# Reading a nanobody's interface with a YgjP-like protein

The starting design is a 124-residue nanobody modelled against a YgjP-like metallopeptidase domain-containing protein from Hyphomicrobiales. All structures and binding effects here are computed, not observed.

Target sequence: MATIKQFRQSPTAPGFIDIAHDGVTYRVAVTRSSRARRITLRIRAGTSDPILTVPSRGNLAVAADFAARHAGWLATRLARLPAQIPFRAGKTVPIRGIDHHIIETGALRGLVRAKRVGEVRILEVPGSPEHVARRVTDFLKREARRDLEAAVERHVAAAKVAARRISIKDTKSRWGSCSANGTLSFSWRLILAPPFVLDYLAAHEVAHLRELNHSHRFWRLTHLLCRRTDDAEAWMKRYGVQLHRYG

Starting design: EVQLVESGGGVVQPGRSLRLSCAASGFTFSDYLMHWVRQAPGKGLEWIGNIYDDGITDYNPSLKSLVTISRDDSTNTLYLQMNSLRAEDTAIYYCARQDEGIELNGIDPDLASWGKGTLVTVSS

Computed backbone of the complex, before any changes:
Amino acid sequence: MATIKQFRQSPTAPGFIDIAHDGVTYRVAVTRSSRARRITLRIRAGTSDPILTVPSRGNLAVAADFAARHAGWLATRLARLPAQIPFRAGKTVPIRGIDHHIIETGALRGLVRAKRVGEVRILEVPGSPEHVARRVTDFLKREARRDLEAAVERHVAAAKVAARRISIKDTKSRWGSCSANGTLSFSWRLILAPPFVLDYLAAHEVAHLRELNHSHRFWRLTHLLCRRTDDAEAWMKRYGVQLHRYG
Amino acid sequence: EVQLVESGGGVVQPGRSLRLSCAASGFTFSDYLMHWVRQAPGKGLEWIGNIYDDGITDYNPSLKSLVTISRDDSTNTLYLQMNSLRAEDTAIYYCARQDEGIELNGIDPDLASWGKGTLVTVSS
């Protein structure tokens, strides 16, 4: 039976319970929700963290017993998830489709820099080790914004449309979107993919400024803006899910 | 592609028993939590119960004494055994595969893959 004492002491703040299966302990975040009608256990998309949601007036002990009874289900689902690839010294990250080795510079200050040493690509990260992941993420967001802004600028000119603004997000469900008011939103993780894939995503959302649905006209415009549309769609279908592993 | 095909429905007299089958294809059946759900004419969905990949079952408390859910992973088949059928058991019976998460004593229809259902009519 899972222990919920910490959870009961902080019912309005995020808490957790530990449940066991075959000698392995799994930490499950516990949250209350006024929108929940039943106790649920799920794996949060994007982060792959287990979460137990309890209705506002739900019994926490019943919820903990439910999670503990079904720890095997959770264990099986977690085992199927792709391994995460943290931004850490000694690991790699693809930038524009090319693997870079993350290396600490040892310097207190400086910029994150991508550089080539012989045949090897490296990403130099200054500062203390505990800040490496944040610094790499910030760098990738800036590079994604730069590349996406350039691609959108080219495509809006070619399509003779106007985007209101570009938003860079860490979205888990979509790579890009176009709002009714003309805001184009993109996942920063597109910078991890080869440039032709990023260019395609920009063209795809620019085409939505003219064509709301995925009609024949939409696809004709998208192909006109981006010759490698079919290649990019195939790439995203095959490899896109891997981009969520990084971070 | 996930496919779930229910069979074994039909007209049956009150008091009799009936076994429904759900043939699964397009996925690794042995890895998934499976549900039975029914919908009586003019009513909402009523969760009957489920069976986990390790064989643990949970049932709607109001139906627990009347139903048994089982699975045969070697034939990719889910079963529902119903006993002592009553007129109020007339419904379309669906099997469903849990796609995301699990719920205590229920199912979120949007987080599951559904079969087309089989009609059971309990009539004298």

Numbering runs sequentially along each chain and follows no antibody scheme. The binder's CDR3 loop lies along a target strand, with I102 and L104 making backbone-to-backbone hydrogen bonds to target L41 and I39. Both side chains rest on target F66, while binder E103 forms a salt bridge with target R38.

The other loops meet a helical surface. In CDR2, Y52 sits against target H70 and W73, and D58 pairs with target R69. In CDR1, D31 pairs with target R80.

Each variant makes one edit to the parent sequence, meaning the best design so far.

## Beside target R38 and R80

Binder I107 only grazes target R38. Does I107→E hurt or help binding? It is predicted to hurt badly, and no reliable pose emerges. Glutamate near arginine looks attractive, but the hydrophobic isoleucine may be needed to support the loop itself.

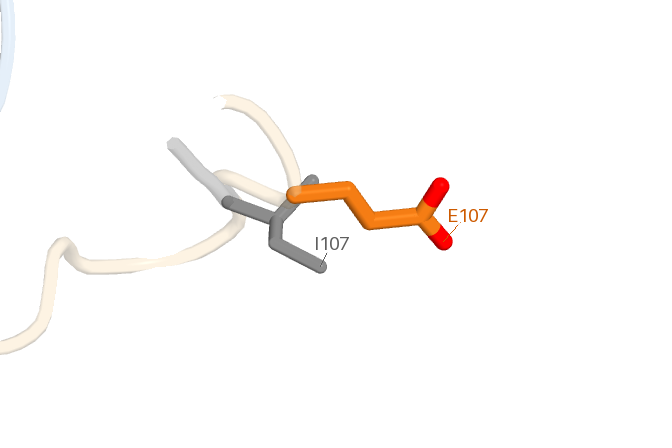
I107→E, with no target residue near enough to draw; close-ups show the old side chain in gray, the new one in orange and target residues in blue. The close-ups each come from a single predicted structure, whose polar contacts are dashed; the discussion ignores those that don't recur across predictions.

Binder G106 also brushes target R38. Would G106→W disrupt binding? Yes, predicted binding falls sharply. The binder cannot be placed with confidence, perhaps because the loop needs glycine's flexibility or has no room for an indole ring.

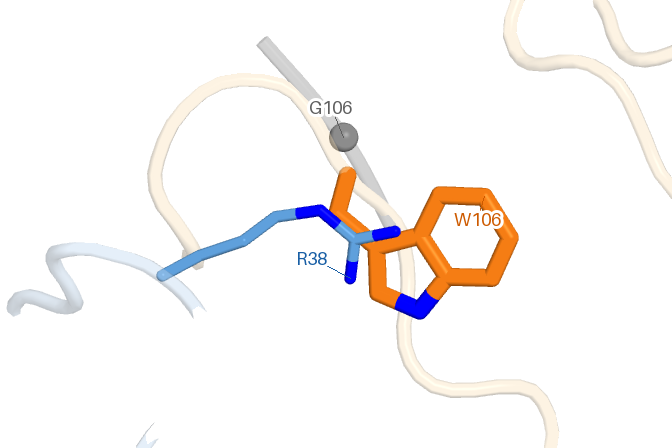
G106→W beside target R38, with the variant laid onto the parent's pose.

Binder D31 packs against target R80, forms a salt bridge with it, and makes backbone hydrogen bonds to target R77 and R80. Is D31→L likely to strengthen binding? Yes, the prediction improves, and the edit enters the parent sequence. Leucine gives up the salt bridge and meets R80 only lightly, so the contacts do not explain the gain.

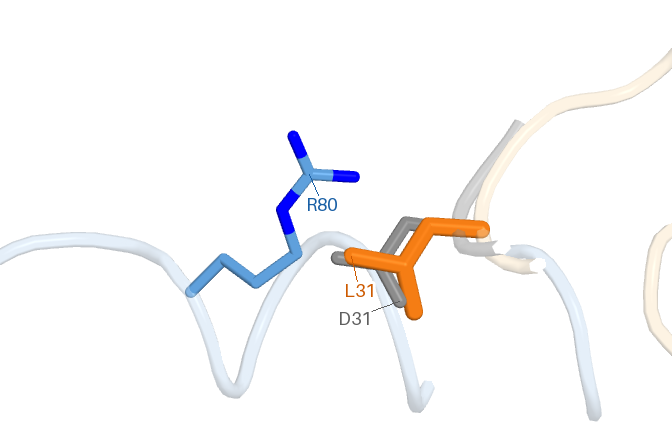
D31→L beside target R80.

Binder N105 makes a backbone hydrogen bond to target R38. Does N105→E raise binding? It doesn't; it lowers predicted binding. The hydrogen bond disappears, and glutamate merely skims R38 without forming a salt bridge. A nearby opposite charge seems to offer little unless the geometry lets the two pair.

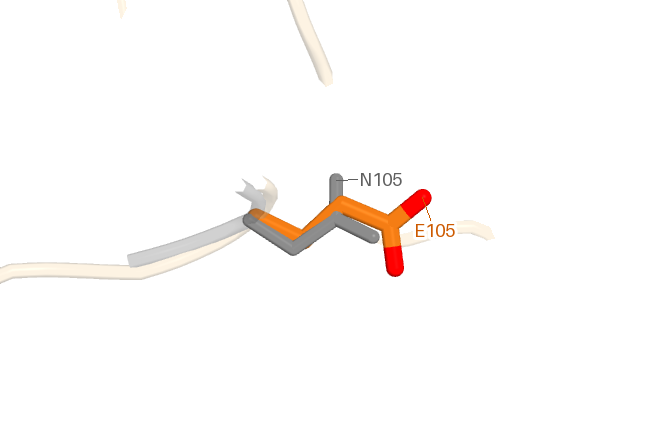
N105→E, with no target residue near enough to draw.

## The strand and the aromatic patch

Binder I102 pairs backbones with target L41 and nestles against L41, F66, H70 and W73. May I ask whether I102→L is bad news for binding? No, it is very good news: predicted binding improves greatly, and the edit is carried forward.

Leucine keeps the backbone bond and the contacts with all three rings. Elsewhere, binder Y32, Y52 and D53 gain packing against target R77, F66 and W73, respectively. Binder Y52 leaves W73, and binder T57 and D58 lose hydrogen bonds to target R69 and H70. Moving the side chain's branch one carbon outward may let the whole interface settle differently.

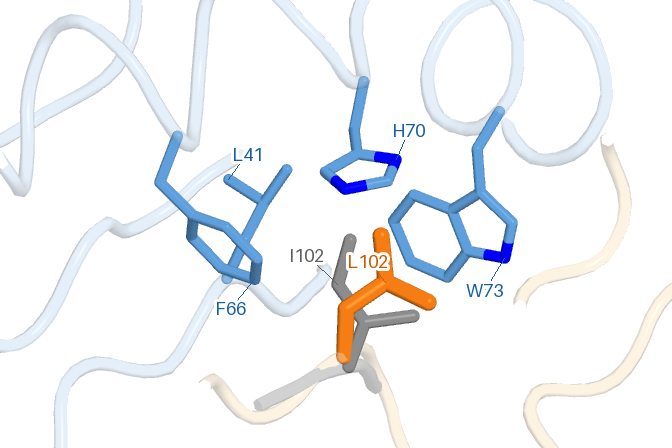
I102→L among target L41, F66, H70 and W73.

Binder L104 bonds to the backbone of target I39 and lies against I39 and F66. Which binds more strongly, the L104→W variant or the parent sequence? The parent sequence is predicted to. Tryptophan keeps those contacts and also reaches target V62, so lost contacts are not the explanation. Its bulk may cost more than the added reach returns.

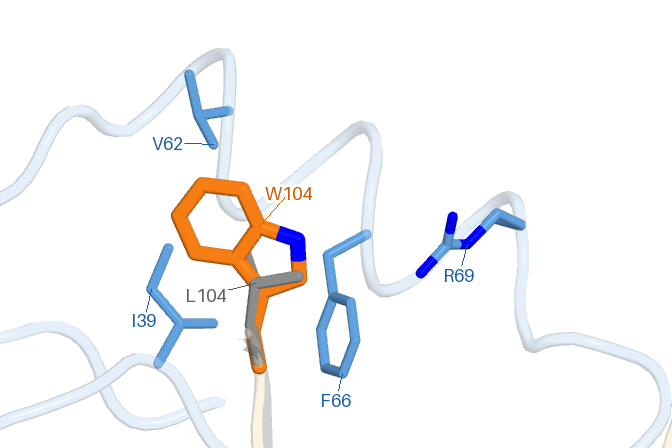
L104→W near target I39, V62, F66 and R69, with the old binder laid onto the new pose.

Would L104→P, replacing that same leucine against target I39 and F66, disrupt binding? Yes, modelled binding is severely disrupted, leaving no dependable pose. Proline has no backbone NH to donate and restricts the chain's shape, either of which could spoil the pairing with I39.

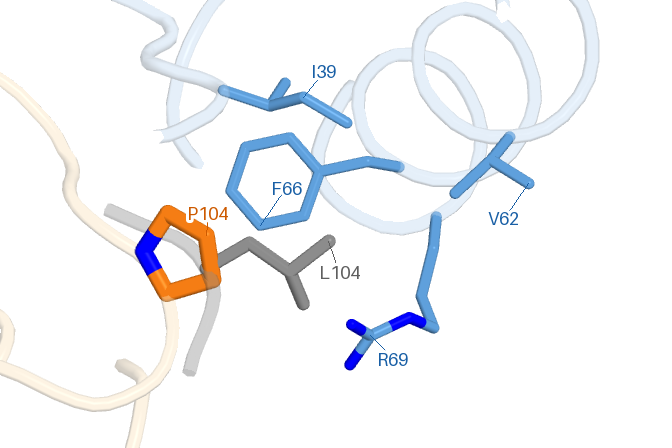
L104→P near target I39, V62, F66 and R69.

Binder G101 has only glancing contact with target L41, R42 and W73. Is G101→I likely to strengthen binding? No, it is expected to weaken it greatly, and no convincing pose is found. The space beside a glycine need not be a pocket: a branched side chain may crowd the strand or distort the loop.

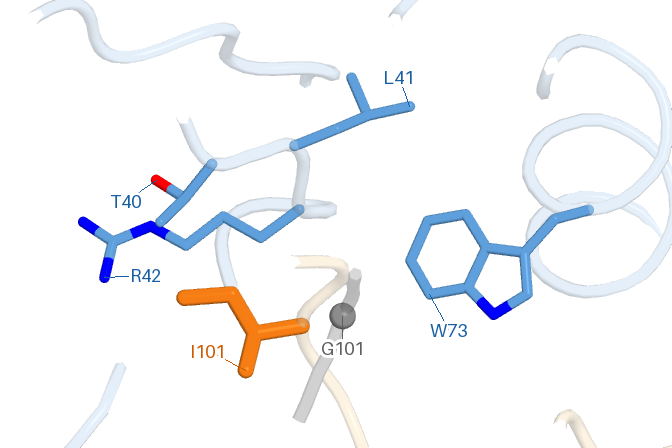
G101→I near target T40, L41, R42 and W73.

Back at binder L104, which rests on target I39 and F66, does L104→Y raise binding? It doesn't; computed binding drops. Like tryptophan, tyrosine preserves the backbone bond and packing while adding target V62. Together they suggest that this site fits leucine better than a large, flat ring.

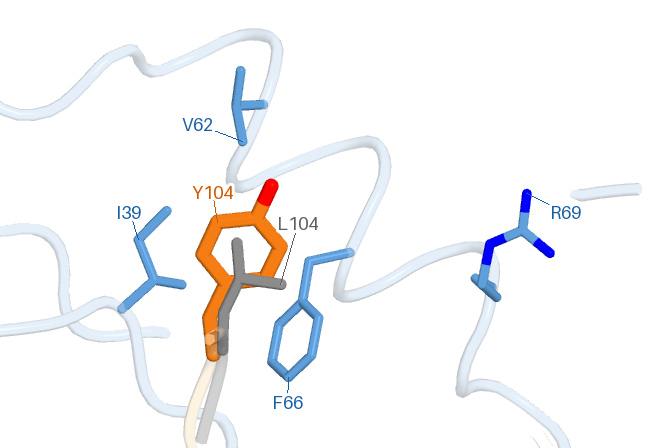
L104→Y near target I39, V62, F66 and R69.

## Along the helical face

Binder Y52 now leans on target F66 and H70. Is Y52→E bad news for binding? Yes, the prediction is far worse. Glutamate hydrogen-bonds to H70 but loses the packing, and the pose shifts. Target R77 loses its backbone hydrogen bond with binder L31 and its contact with binder Y32, while binder D53 leaves target W73. The tyrosine ring may help hold both loops in place.

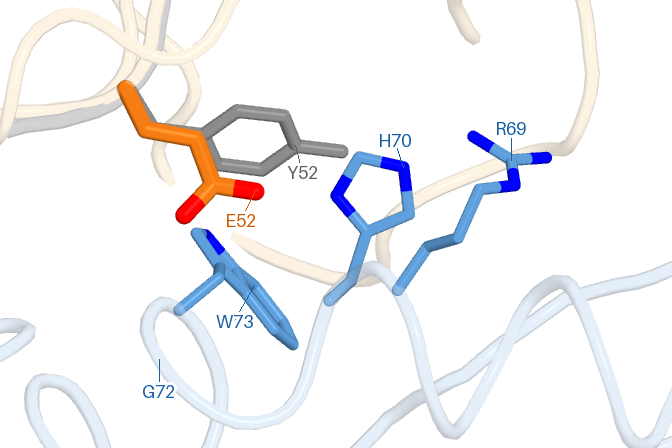
Y52→E near target R69, H70, G72 and W73, with the old binder laid onto the new pose.

Y52→N puts a small neutral amide in place of that ring on target F66 and H70. Which binds more strongly, this variant or the parent sequence? The parent sequence, by a wide computed margin.

Asparagine touches and hydrogen-bonds to H70 but misses F66, and the pose moves again. Binder Y32 leaves target R77, and a backbone bond to target R38 passes from binder I107 to N105. Since charged and neutral replacements both suffer, the missing ring is the likelier cause.

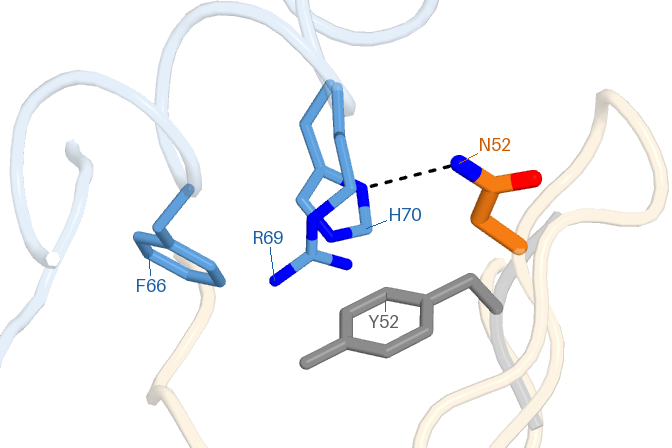
Y52→N near target F66, R69 and H70.

Binder Y32 lies against target R77. How does Y32→S rank against the parent sequence? Its predicted binding is much weaker, with no trustworthy pose. Serine is probably too short to replace the broad surface that a ring offers an arginine.

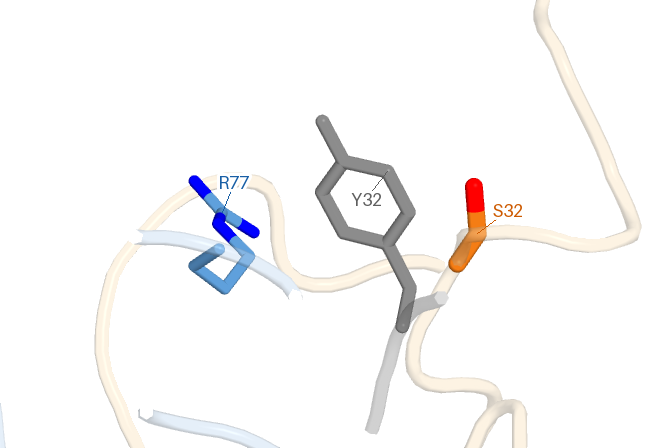
Y32→S beside target R77.

Binder D54 scarcely reaches target H70. Does D54→N hurt or help binding? It is predicted to help, and it joins the parent sequence. Asparagine hydrogen-bonds to H70 and to the backbone of target R69. Though similar to aspartate in size, it can donate hydrogen bonds as well as accept them, which probably suits a backbone carbonyl.

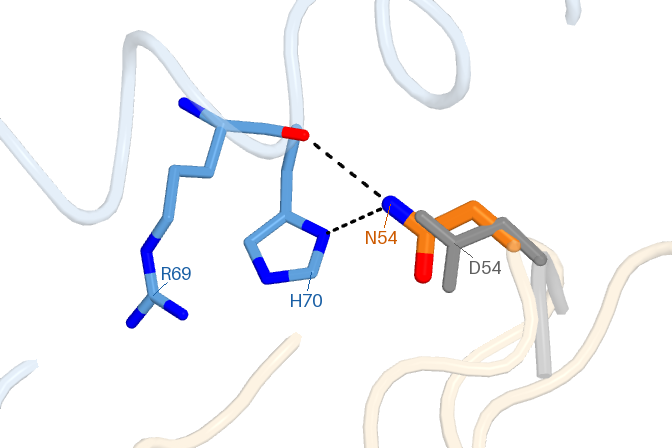
D54→N beside target R69 and H70.

## Across the CDR3 and CDR1 contacts

Binder L104 still sits on target I39 and F66. Would L104→V disrupt binding? Yes, the predicted loss is large, and the binder's placement becomes uncertain. Valine is hydrophobic too, but it is shorter and branches next to the backbone, so it may fail to span the two target residues.

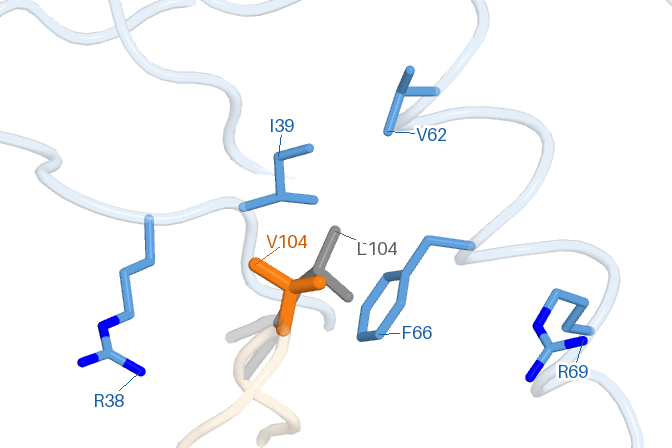
L104→V near target R38, I39, V62, F66 and R69.

Y32→F removes the hydroxyl from the binder ring that meets target R77. Is it likely to strengthen binding? No, it is predicted to be about neutral, and the parent sequence keeps tyrosine. Phenylalanine retains the R77 contact. Set beside the serine result, this suggests that the ring matters and the hydroxyl is dispensable.

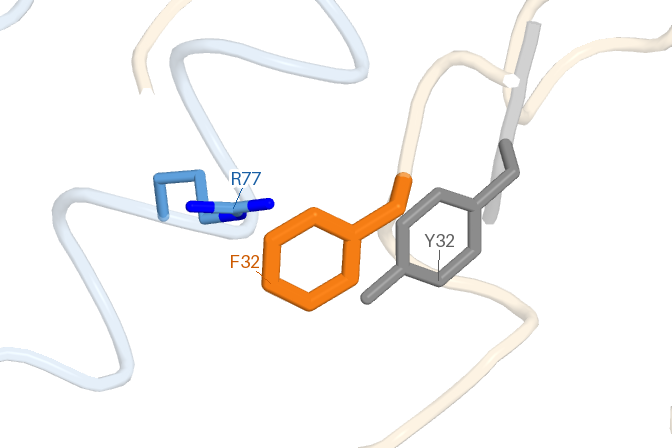
Y32→F beside target R77.

Binder T28 is just within reach of target R80. Does T28→N raise binding? It doesn't; computed binding is essentially flat, so threonine stays. Asparagine's contact with R80 is equally faint, suggesting that neither side chain contributes much.

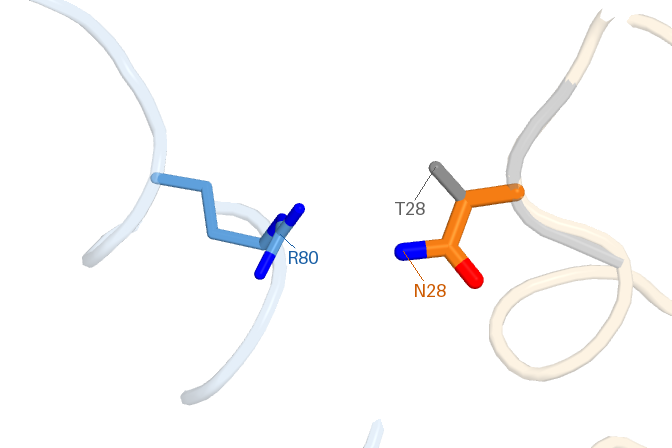
T28→N beside target R80, with the old binder laid onto the new pose.

Binder L102 now touches target L41, F66, H70 and W73 and pairs backbones with L41. Is the reversal L102→I bad news for binding? Yes, predicted binding is far weaker, so leucine stays. Isoleucine meets the same residues, but binder N54 loses its hydrogen bonds to target R69 and H70. Side-chain shape here again appears to govern how CDR2 sits.

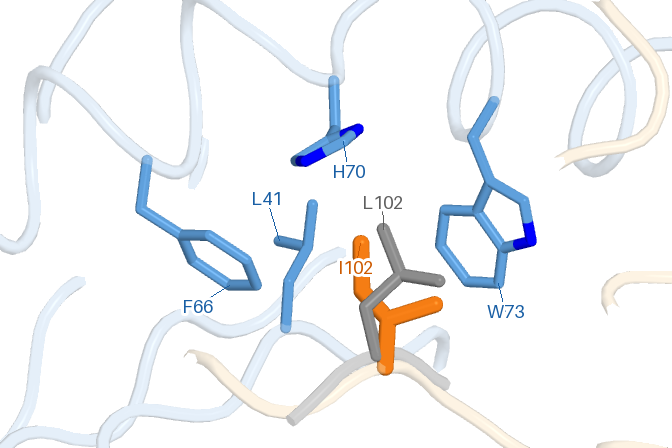
L102→I among target L41, F66, H70 and W73.

## The interface as a whole

The best design carries D31→L, I102→L and D54→N. It is predicted to bind far better than the starting design, and its interface is modelled with confidence.

Final design: EVQLVESGGGVVQPGRSLRLSCAASGFTFSLYLMHWVRQAPGKGLEWIGNIYDNGITDYNPSLKSLVTISRDDSTNTLYLQMNSLRAEDTAIYYCARQDEGLELNGIDPDLASWGKGTLVTVSS

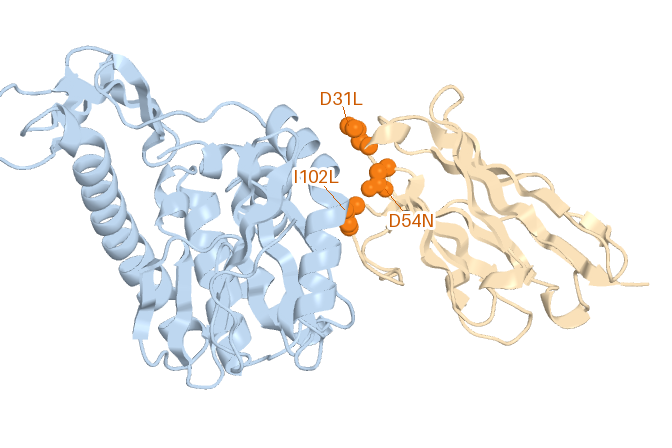
The final complex, with the target in pale blue, the binder in pale orange and side chains that differ from the start as orange spheres.

For this target, the predictions favor a CDR3 that pairs with the backbone of target I39 and L41 and presents leucines at binder positions 102 and 104 to target F66. Between them, binder E103 keeps its salt bridge to target R38, although no variant tests it.

On the helical face, they favor tyrosine at binder position 52 against target F66 and H70, and tyrosine or phenylalanine at 32 against target R77. Binder position 54 does better with an amide that can bond to target R69 and H70. Leucine is preferred to aspartate at 31, for reasons that remain unclear.

The predictions argue against adding bulk at binder G101 or G106, trading the rings at 32 and 52 for smaller polar groups, or placing glutamate at 105 or 107 simply because an arginine is near. They also disfavor isoleucine at 102 and valine, proline or large aromatics at 104, where the shape of a hydrophobic side chain appears to decide the fit.